The target was the flagellar basal body rod protein FlgB from unclassified Candidatus Melainabacteria.

Target sequence: MFNTEGFQTLKGLTDALMQRQELLSNNLANIETKNYVRQDIDFSRVLSGLQNKLVPQDEGNESILSTARYRDYSGQMTLESEMSKLYDNHLRYTLMVKSISHHFEHMKKALEVRAS

Starting binder, the first template: MSIEEIIELLLEEISEPVIDILEVLDQYGPDPVVRRYGFDPDGEDPDEAMIDLKSLLDKIADFVEEAKSR

Here is the predicted structure of the unmutated complex.
Amino acid sequence: MFNTEGFQTLKGLTDALMQRQELLSNNLANIETKNYVRQDIDFSRVLSGLQNKLVPQDEGNESILSTARYRDYSGQMTLESEMSKLYDNHLRYTLMVKSISHHFEHMKKALEVRAS
Amino acid sequence: MSIEEIIELLLEEISEPVIDILEVLDQYGPDPVVRRYGFDPDGEDPDEAMIDLKSLLDKIADFVEEAKSR
């Protein structure tokens, strides 16, 4: 089955980070735009939704993303805070790559033994 | 255990540590995660990391398809 929970989780996290990168880049492009309301993704909601099987995950990582995206009316949007969030998003990408690469090598070795 | 069942188990072993790492980052911030995994922000290009992640997921999907067809 191509739609395993593990692979869908990885795809869902990747989609969230890609969308967040674009939202943060748009925030930065508008750092001096008067009355601009920044957008972000609540990553705790993304993680909770992907781990909670009551959300329709059969076809709906987009549903999780749409509920996790929000407009942030809470305060000033500063260059420093947006850059910090962008670095946080980059850190998440990098950690995913490192973890997935490491465990994927183990998967390949395990299946090579089984195939012989 | 079938090859399909083994593949599903191994995919969970890939995804579960990712969730754990991201939860630690959410709860404790970057310091414990950076220290544990050796993240170097000066050596990492954000666009390259994004491309690497997409490429890695494509490689996993291709590997799984090939393994199931054998």

All structures and effects on binding described here came from computational prediction, not from laboratory measurement.

With asparagine in place of the binder's Leu25 and phenylalanine in place of Leu56, predicted binding deteriorated. Leu25, in helix 1, had rested against the target's Leu91 and Arg92, and Leu56, in helix 3, against its Val97, Ile100 and Ser101. The mutant could not be placed reliably. Lost nonpolar contact at 25 or crowding at 56 may have been responsible.

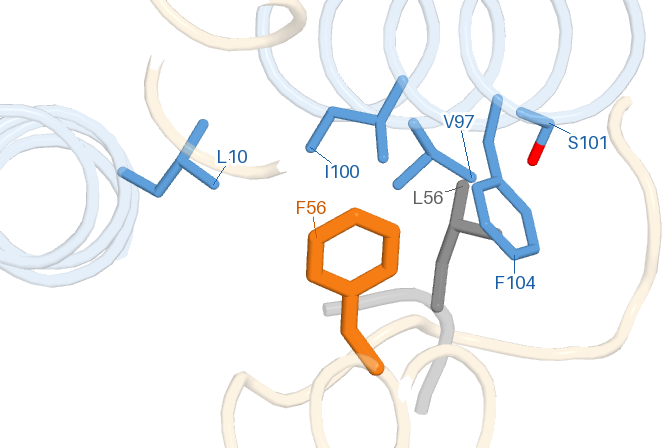
Phenylalanine in place of Leu56 near the target's Val97, Ile100 and Ser101, with the old side chain gray, the new one orange and target residues blue. Here and below, any dashes link polar atoms that lie close in one sampled model; the description keeps to bonds found in a majority of the models.

Predicted affinity for alanine in place of Leu10 and tryptophan in place of Ala49 was severely compromised. Leu10, in helix 1, had covered the target's Met107, Ala110 and Leu111, while Ala49, in helix 3, lay against its Tyr93. No dependable complex emerged. Alanine may have left a hollow, or tryptophan may have lacked room.

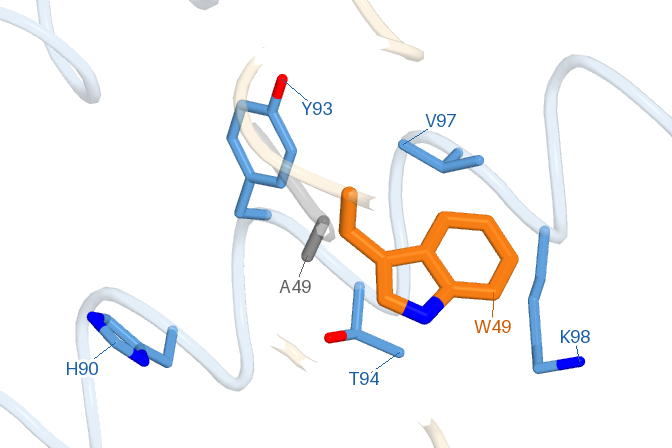
Tryptophan in place of Ala49, with the target's His90, Tyr93, Thr94 and Val97.

The expected effect of asparagine in place of Asp26 and arginine in place of Leu53 was much weaker binding. Asp26, in helix 1, had formed a salt bridge with the target's Arg92, and Leu53, in helix 3, had nestled among its Thr14, Tyr93, Met96 and Val97. The mutant's position was uncertain, but removing an ion pair and putting a charge in a largely nonpolar site were both plausible costs.

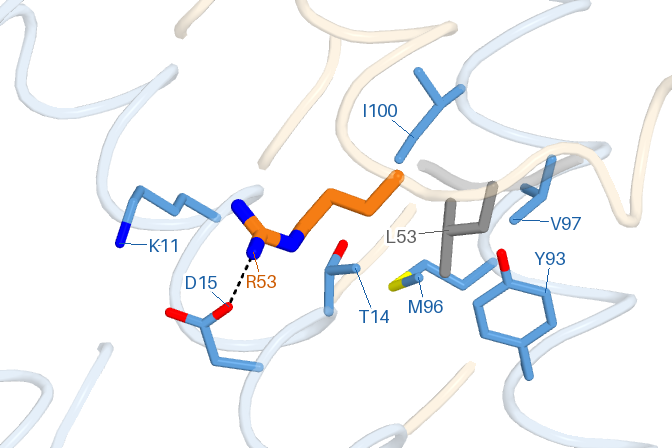
Arginine in place of Leu53, with the target's Thr14, Tyr93, Met96 and Val97.

After tyrosine was put in place of Glu23 and glutamine in place of Val33, modelled binding deteriorated sharply, with no trustworthy arrangement of the chains. Glu23, in helix 1, had hydrogen-bonded to the target's Gln51, and Val33, in helix 2, had touched its Leu95. Glutamine probably suited that leucine less well, though the tyrosine could also have been the cause.

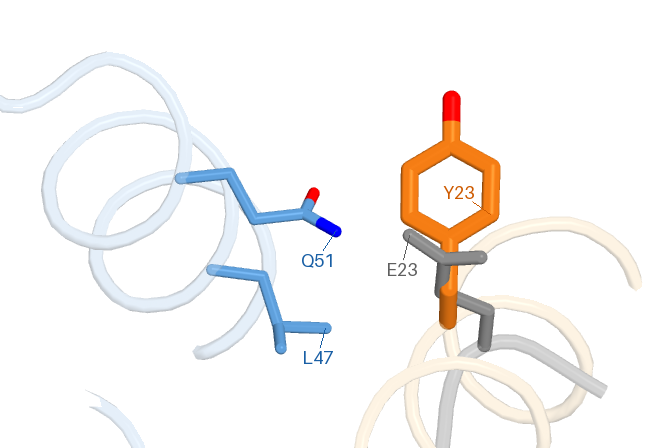
Tyrosine in place of Glu23, with the target's Leu47 and Gln51.

For alanine in place of Leu53 and valine in place of Ile60, computed affinity was heavily compromised. These changes shortened helix 3 side chains that had filled the site by the target's Tyr93 and Met96 and met its Phe7 and Phe104, respectively. The complex was not modelled with confidence, perhaps because too little hydrophobic bulk remained.

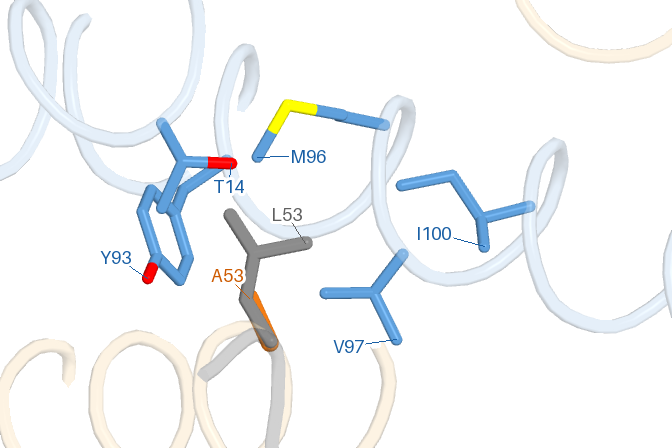
Alanine in place of Leu53, with the target's Thr14, Tyr93, Met96 and Val97.

The predicted effect of tryptophan in place of Met1 and serine in place of Pro46 was that binding got far weaker. The terminal Met1 had made a backbone hydrogen bond to the target's Arg114, and Pro46, early in helix 3, had leaned on its His90. The mutant had no well-defined placement. Serine offered less nonpolar surface than proline, which may have mattered.

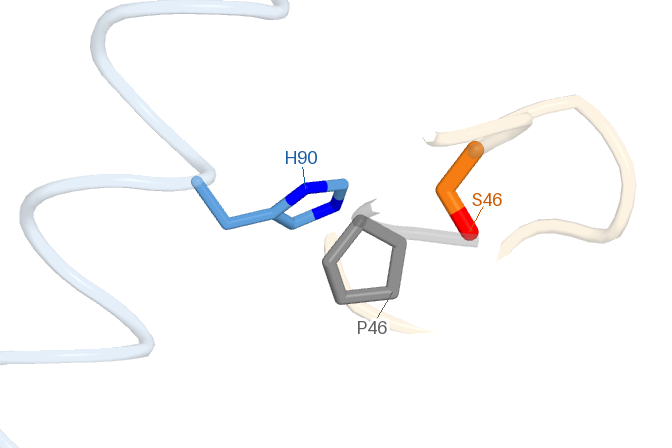
Serine in place of Pro46 near the target's His90, with the mutant laid onto the template's pose.

Predicted binding after methionine in place of Leu53 and valine in place of Phe63 deteriorated greatly, and the binding mode was left unresolved. Phe63, in helix 3, had spanned the target's Phe104, Met107, Lys108 and Leu111, a stretch that valine could hardly cover. Methionine stayed hydrophobic but may have fitted the site by the target's Tyr93 less closely than leucine.

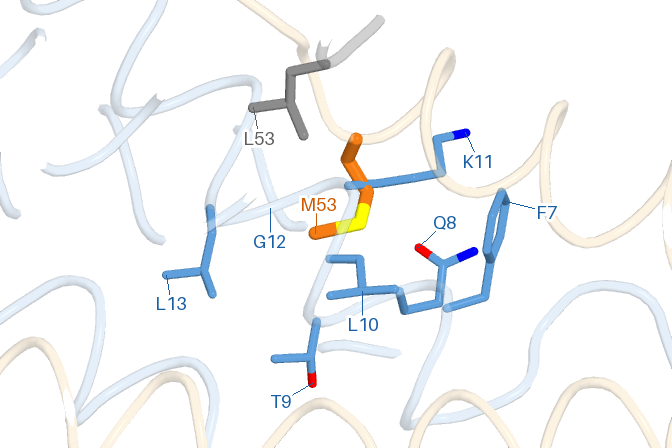
Methionine in place of Leu53, with the mutant laid onto the template's pose and target residues Phe7 to Leu13 drawn.

Modelled affinity for valine in place of Asp45 and tyrosine in place of Lys59 was badly compromised, and no credible complex was obtained. Asp45, in the loop before helix 3, had no consistent partner on the target, and Lys59, within that helix, only grazed the target's Phe104. Such sparse contacts did not explain the loss.

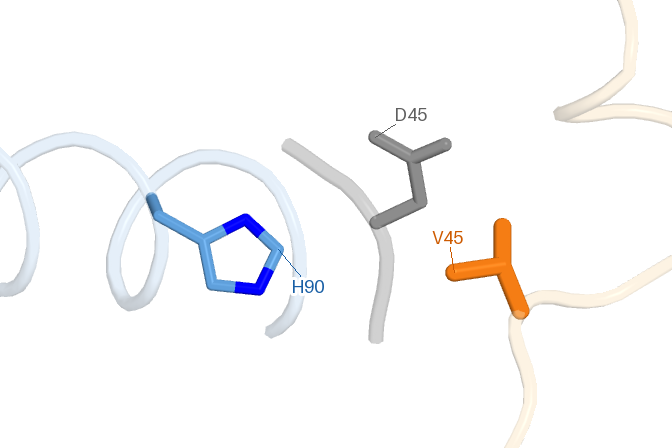
Valine in place of Asp45 near the target's His90, with the mutant laid onto the template's pose.

Histidine in place of Ile6 and phenylalanine in place of Ile14, both in helix 1, were expected to make binding much weaker. Ile6 had lain along the target's Arg114, and Ile14 had been enclosed by its Ile100, His103, Phe104 and Met107. The mutant could not be positioned with any certainty. An aromatic ring may have been too large for the space at 14.

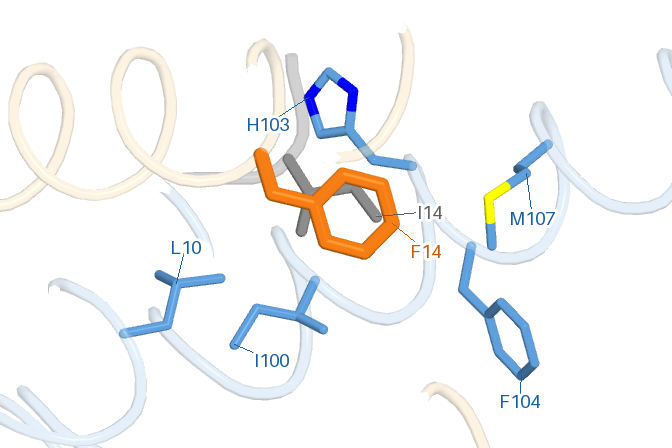
Phenylalanine in place of Ile14, with the target's Ile100, His103, Phe104 and Met107.

With isoleucine in place of Leu25 and alanine in place of Asp52, predicted binding improved greatly, and this mutant became the template. Ile25 kept the target's Leu91 and Arg92 as partners, and Ala52, in helix 3, kept its Val97. Removing a charge beside that valine and using a helix-favoring residue may have helped, although neither change was tried alone. The binder's Pro30 gained contact with the target's Leu91, while its Glu12 lost a hydrogen bond to the target's Gly6 backbone and its Glu44 left the target's Thr94.

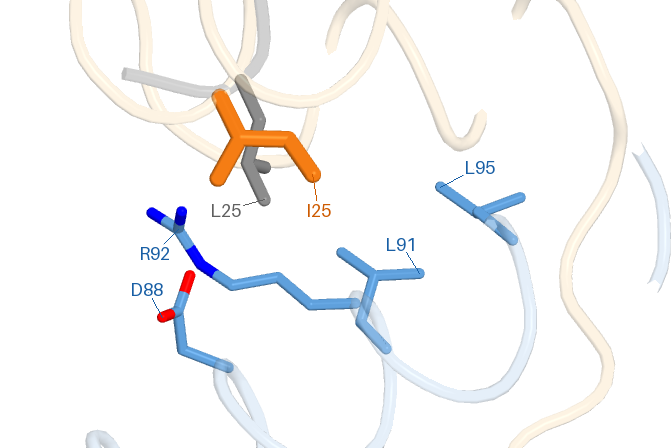
Isoleucine in place of Leu25, with the target's Asp88, Leu91, Arg92 and Leu95.

Computed affinity for arginine in place of Ile6 and isoleucine in place of Glu44 was essentially unaltered, so the template was kept. Position 6 traded contact with the target's Arg114 for contact with its Leu111 and a hydrogen bond to its Ala110 backbone. Loop position 44 traded a backbone hydrogen bond to the target's His90 for nonpolar contact with His90 and Thr94. The binder's Ala61 also lost the target's Phe2, and the gains and losses apparently cancelled.

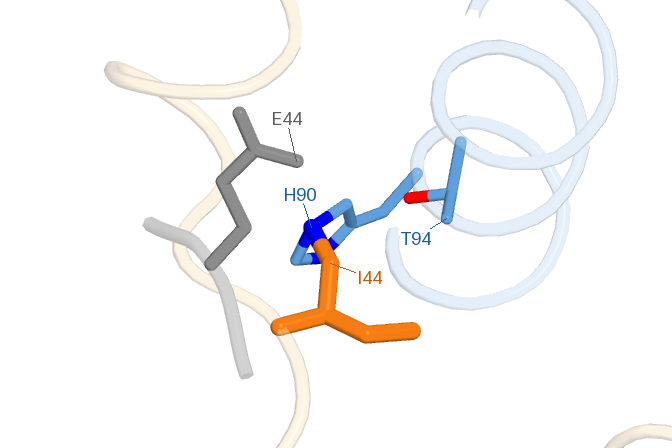
Isoleucine in place of Glu44, with the target's His90 and Thr94.

The expected effect of tyrosine in place of Leu10 and glutamine in place of Arg70 was stronger binding, and both were carried into the template. Tyr10 still met the target's Met107 and Ala110, though not Leu111 in this model. The terminal Arg70 had brushed the target's Ala115, whereas Gln70 had no lasting contact. The ring may have covered its patch well, but the contacts gave no clear reason for the gain.

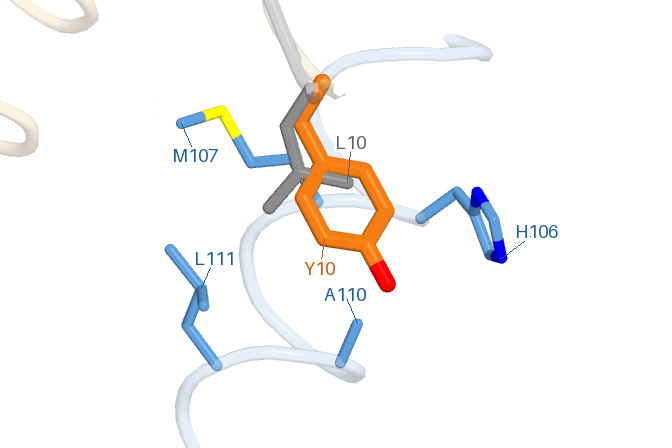
Tyrosine in place of Leu10, with the target's His106, Met107, Ala110 and Leu111.

After glutamate was put in place of Pro46 and proline in place of Met50, modelled binding deteriorated steeply. Pro46 had touched the target's His90 and Tyr93, with a backbone hydrogen bond to the latter, and Met50 had reached its Met18 and Tyr93. No reliable complex was found. Proline lacks an amide hydrogen and could have distorted helix 3 at 50, while glutamate brought a charge to a nonpolar contact.

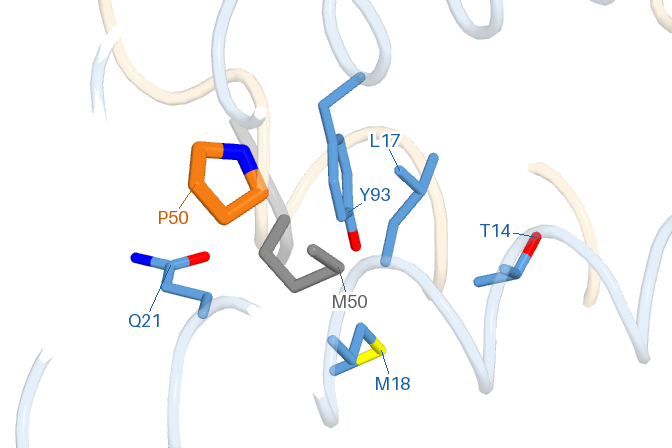
Proline in place of Met50, with the target's Met18, Gln21 and Tyr93.

Predicted affinity for threonine in place of Glu23 and proline in place of Met50 was severely compromised. Thr23, like the glutamate in this template, only skimmed the target's Leu47 and Gln51. Pro50 retained the target's Tyr93 but lost its Met18. Since both mutants with this proline fared poorly, it was the likelier cause.

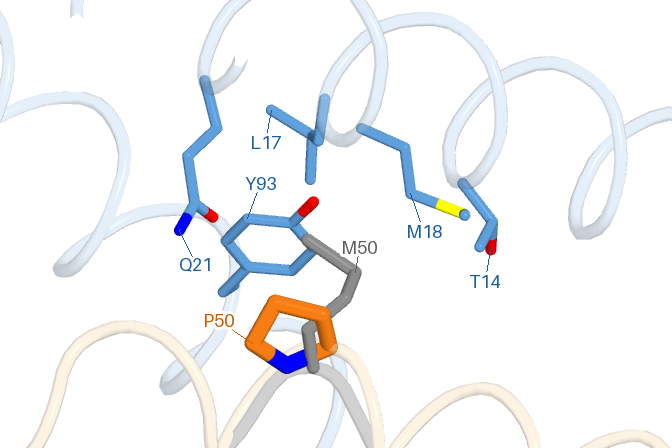
Proline in place of Met50, with the target's Thr14, Leu17, Met18 and Tyr93.

Tyrosine in place of Leu22 and glutamate in place of Asp47 were predicted to make binding far weaker. Leu22, in helix 1, had sat among the target's Leu13, Phe43, Leu47, Arg92 and Met96. Tyr22 lost Met96 and hydrogen-bonded to the Arg92 backbone, while position 47, in helix 3, shifted a faint contact from the target's Gln21 to Tyr93. The binder's Ile7 gained the target's Leu111, and its Ala61 lost the target's Phe7. The pocket probably suited leucine better than a large, polar-tipped ring.

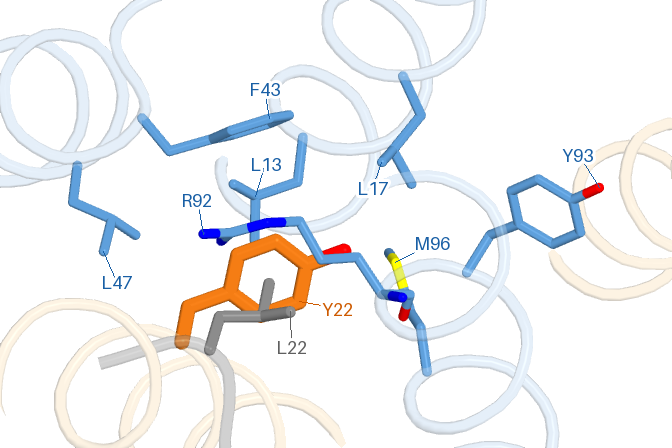
Tyrosine in place of Leu22, with the target's Leu13, Phe43, Leu47, Arg92 and Met96.

With aspartate in place of Glu13 and histidine in place of Ile25, computed binding deteriorated. Glu13, in helix 1, had marginal contact with the target's His103 and His106, and Asp13 reached only His103. His25 kept the target's Leu91 and Arg92, added Leu95 and hydrogen-bonded to Asp88, but the binder's Val34 lost the target's Leu91. Together with the asparagine mutant, this suggested that 25 preferred an aliphatic side chain despite the extra contacts.

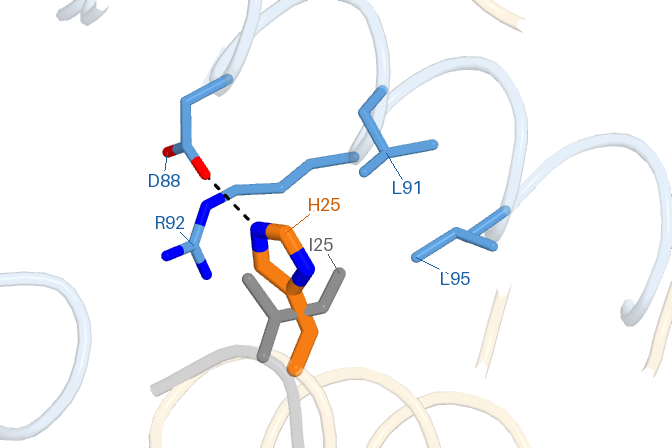
Histidine in place of Ile25, with the target's Asp88, Leu91, Arg92 and Leu95.

Modelled affinity for tryptophan in place of Ile14 and alanine in place of Leu53 was heavily compromised, with the mutant's placement in doubt. Ile14 had fitted between the target's Leu10, Ile100, His103 and Phe104, and Leu53 between its Thr14, Tyr93, Met96 and Val97. In line with earlier mutants, the first site may have been overfilled and the second underfilled.

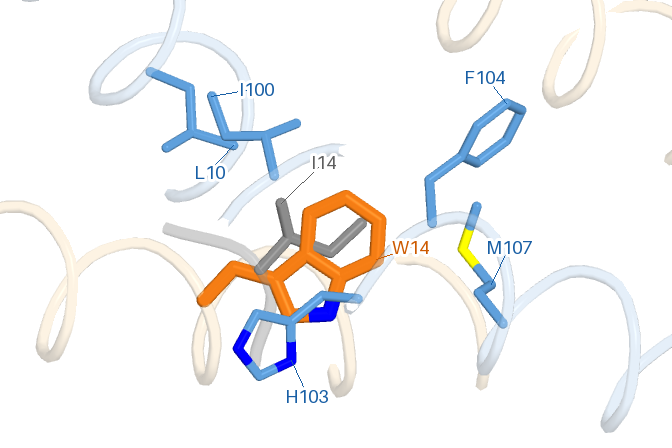
Tryptophan in place of Ile14, with the target's Leu10, Ile100, His103 and Phe104.

The expected effect of isoleucine in place of Pro46 and glutamine in place of Lys59 was that binding got stronger, and both changes were kept. Ile46 held the target's His90 and Tyr93 without the backbone hydrogen bond, and Gln59 settled against the target's Phe104, which lysine had only grazed. The binder's Phe39 gained the target's Tyr87, while its Val18 and Met50 lost the target's Leu10 and Met18, respectively. A nonpolar side chain at 46 or a neutral one of moderate size at 59 may have suited the neighboring rings.

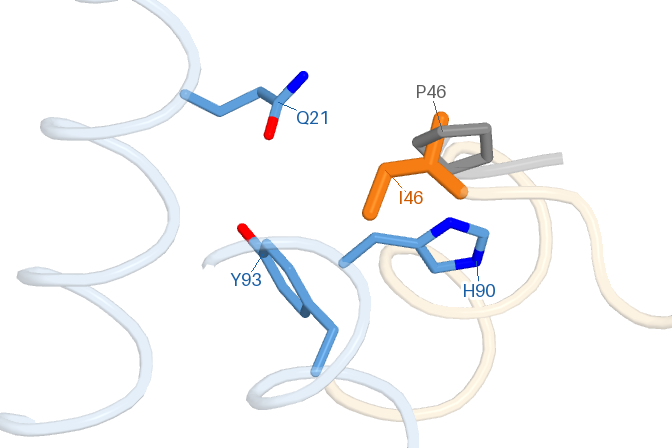
Isoleucine in place of Pro46, with the target's Gln21, His90 and Tyr93.

That mutant was the best design overall, with a confidently modelled interface and far better predicted binding than the starting binder. It carried Tyr10, Ile25, Ile46, Ala52, Gln59 and Gln70.

Final sequence: MSIEEIIELYLEEISEPVIDILEVIDQYGPDPVVRRYGFDPDGEDIDEAMIALKSLLDQIADFVEEAKSQ

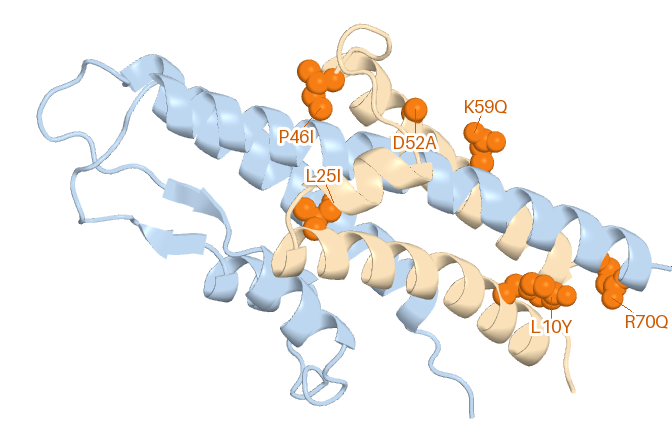
The final complex, with the target pale blue, the binder pale orange and side chains that differ from the start shown as orange spheres.

The predictions favored a closely fitted hydrophobic face along the target's helices, although the changes came in pairs and each position's preference remained an inference. On binder helix 1, they favored Tyr10 over the target's Met107 and Ala110, Ile14 by its Ile100 and Phe104, Leu22 by its Leu13 and Leu47, and Ile25 by its Leu91, with an acidic Asp26 facing its Arg92. The binder's Val33, Tyr37 and Phe39 added nonpolar cover around the target's Leu91 and Leu95.

On helix 3, they favored nonpolar Ile46 against the target's His90 and Tyr93, small Ala52 beside its Val97, and Leu53 between its Thr14, Tyr93 and Met96. Further along, the binder's Leu56, Leu57, Ile60 and Phe63 supplied hydrophobic bulk around the target's Phe7, Ile100 and Phe104, with neutral Gln59 alongside.

The predictions disfavored mutants with aromatic rings at binder positions 14, 22, 49 or 56, polar residues at 25 or 46, smaller side chains at 10, 60 or 63, proline at 50, or any of the replacements tried for Leu53. New hydrogen bonds did not by themselves signal better predicted binding.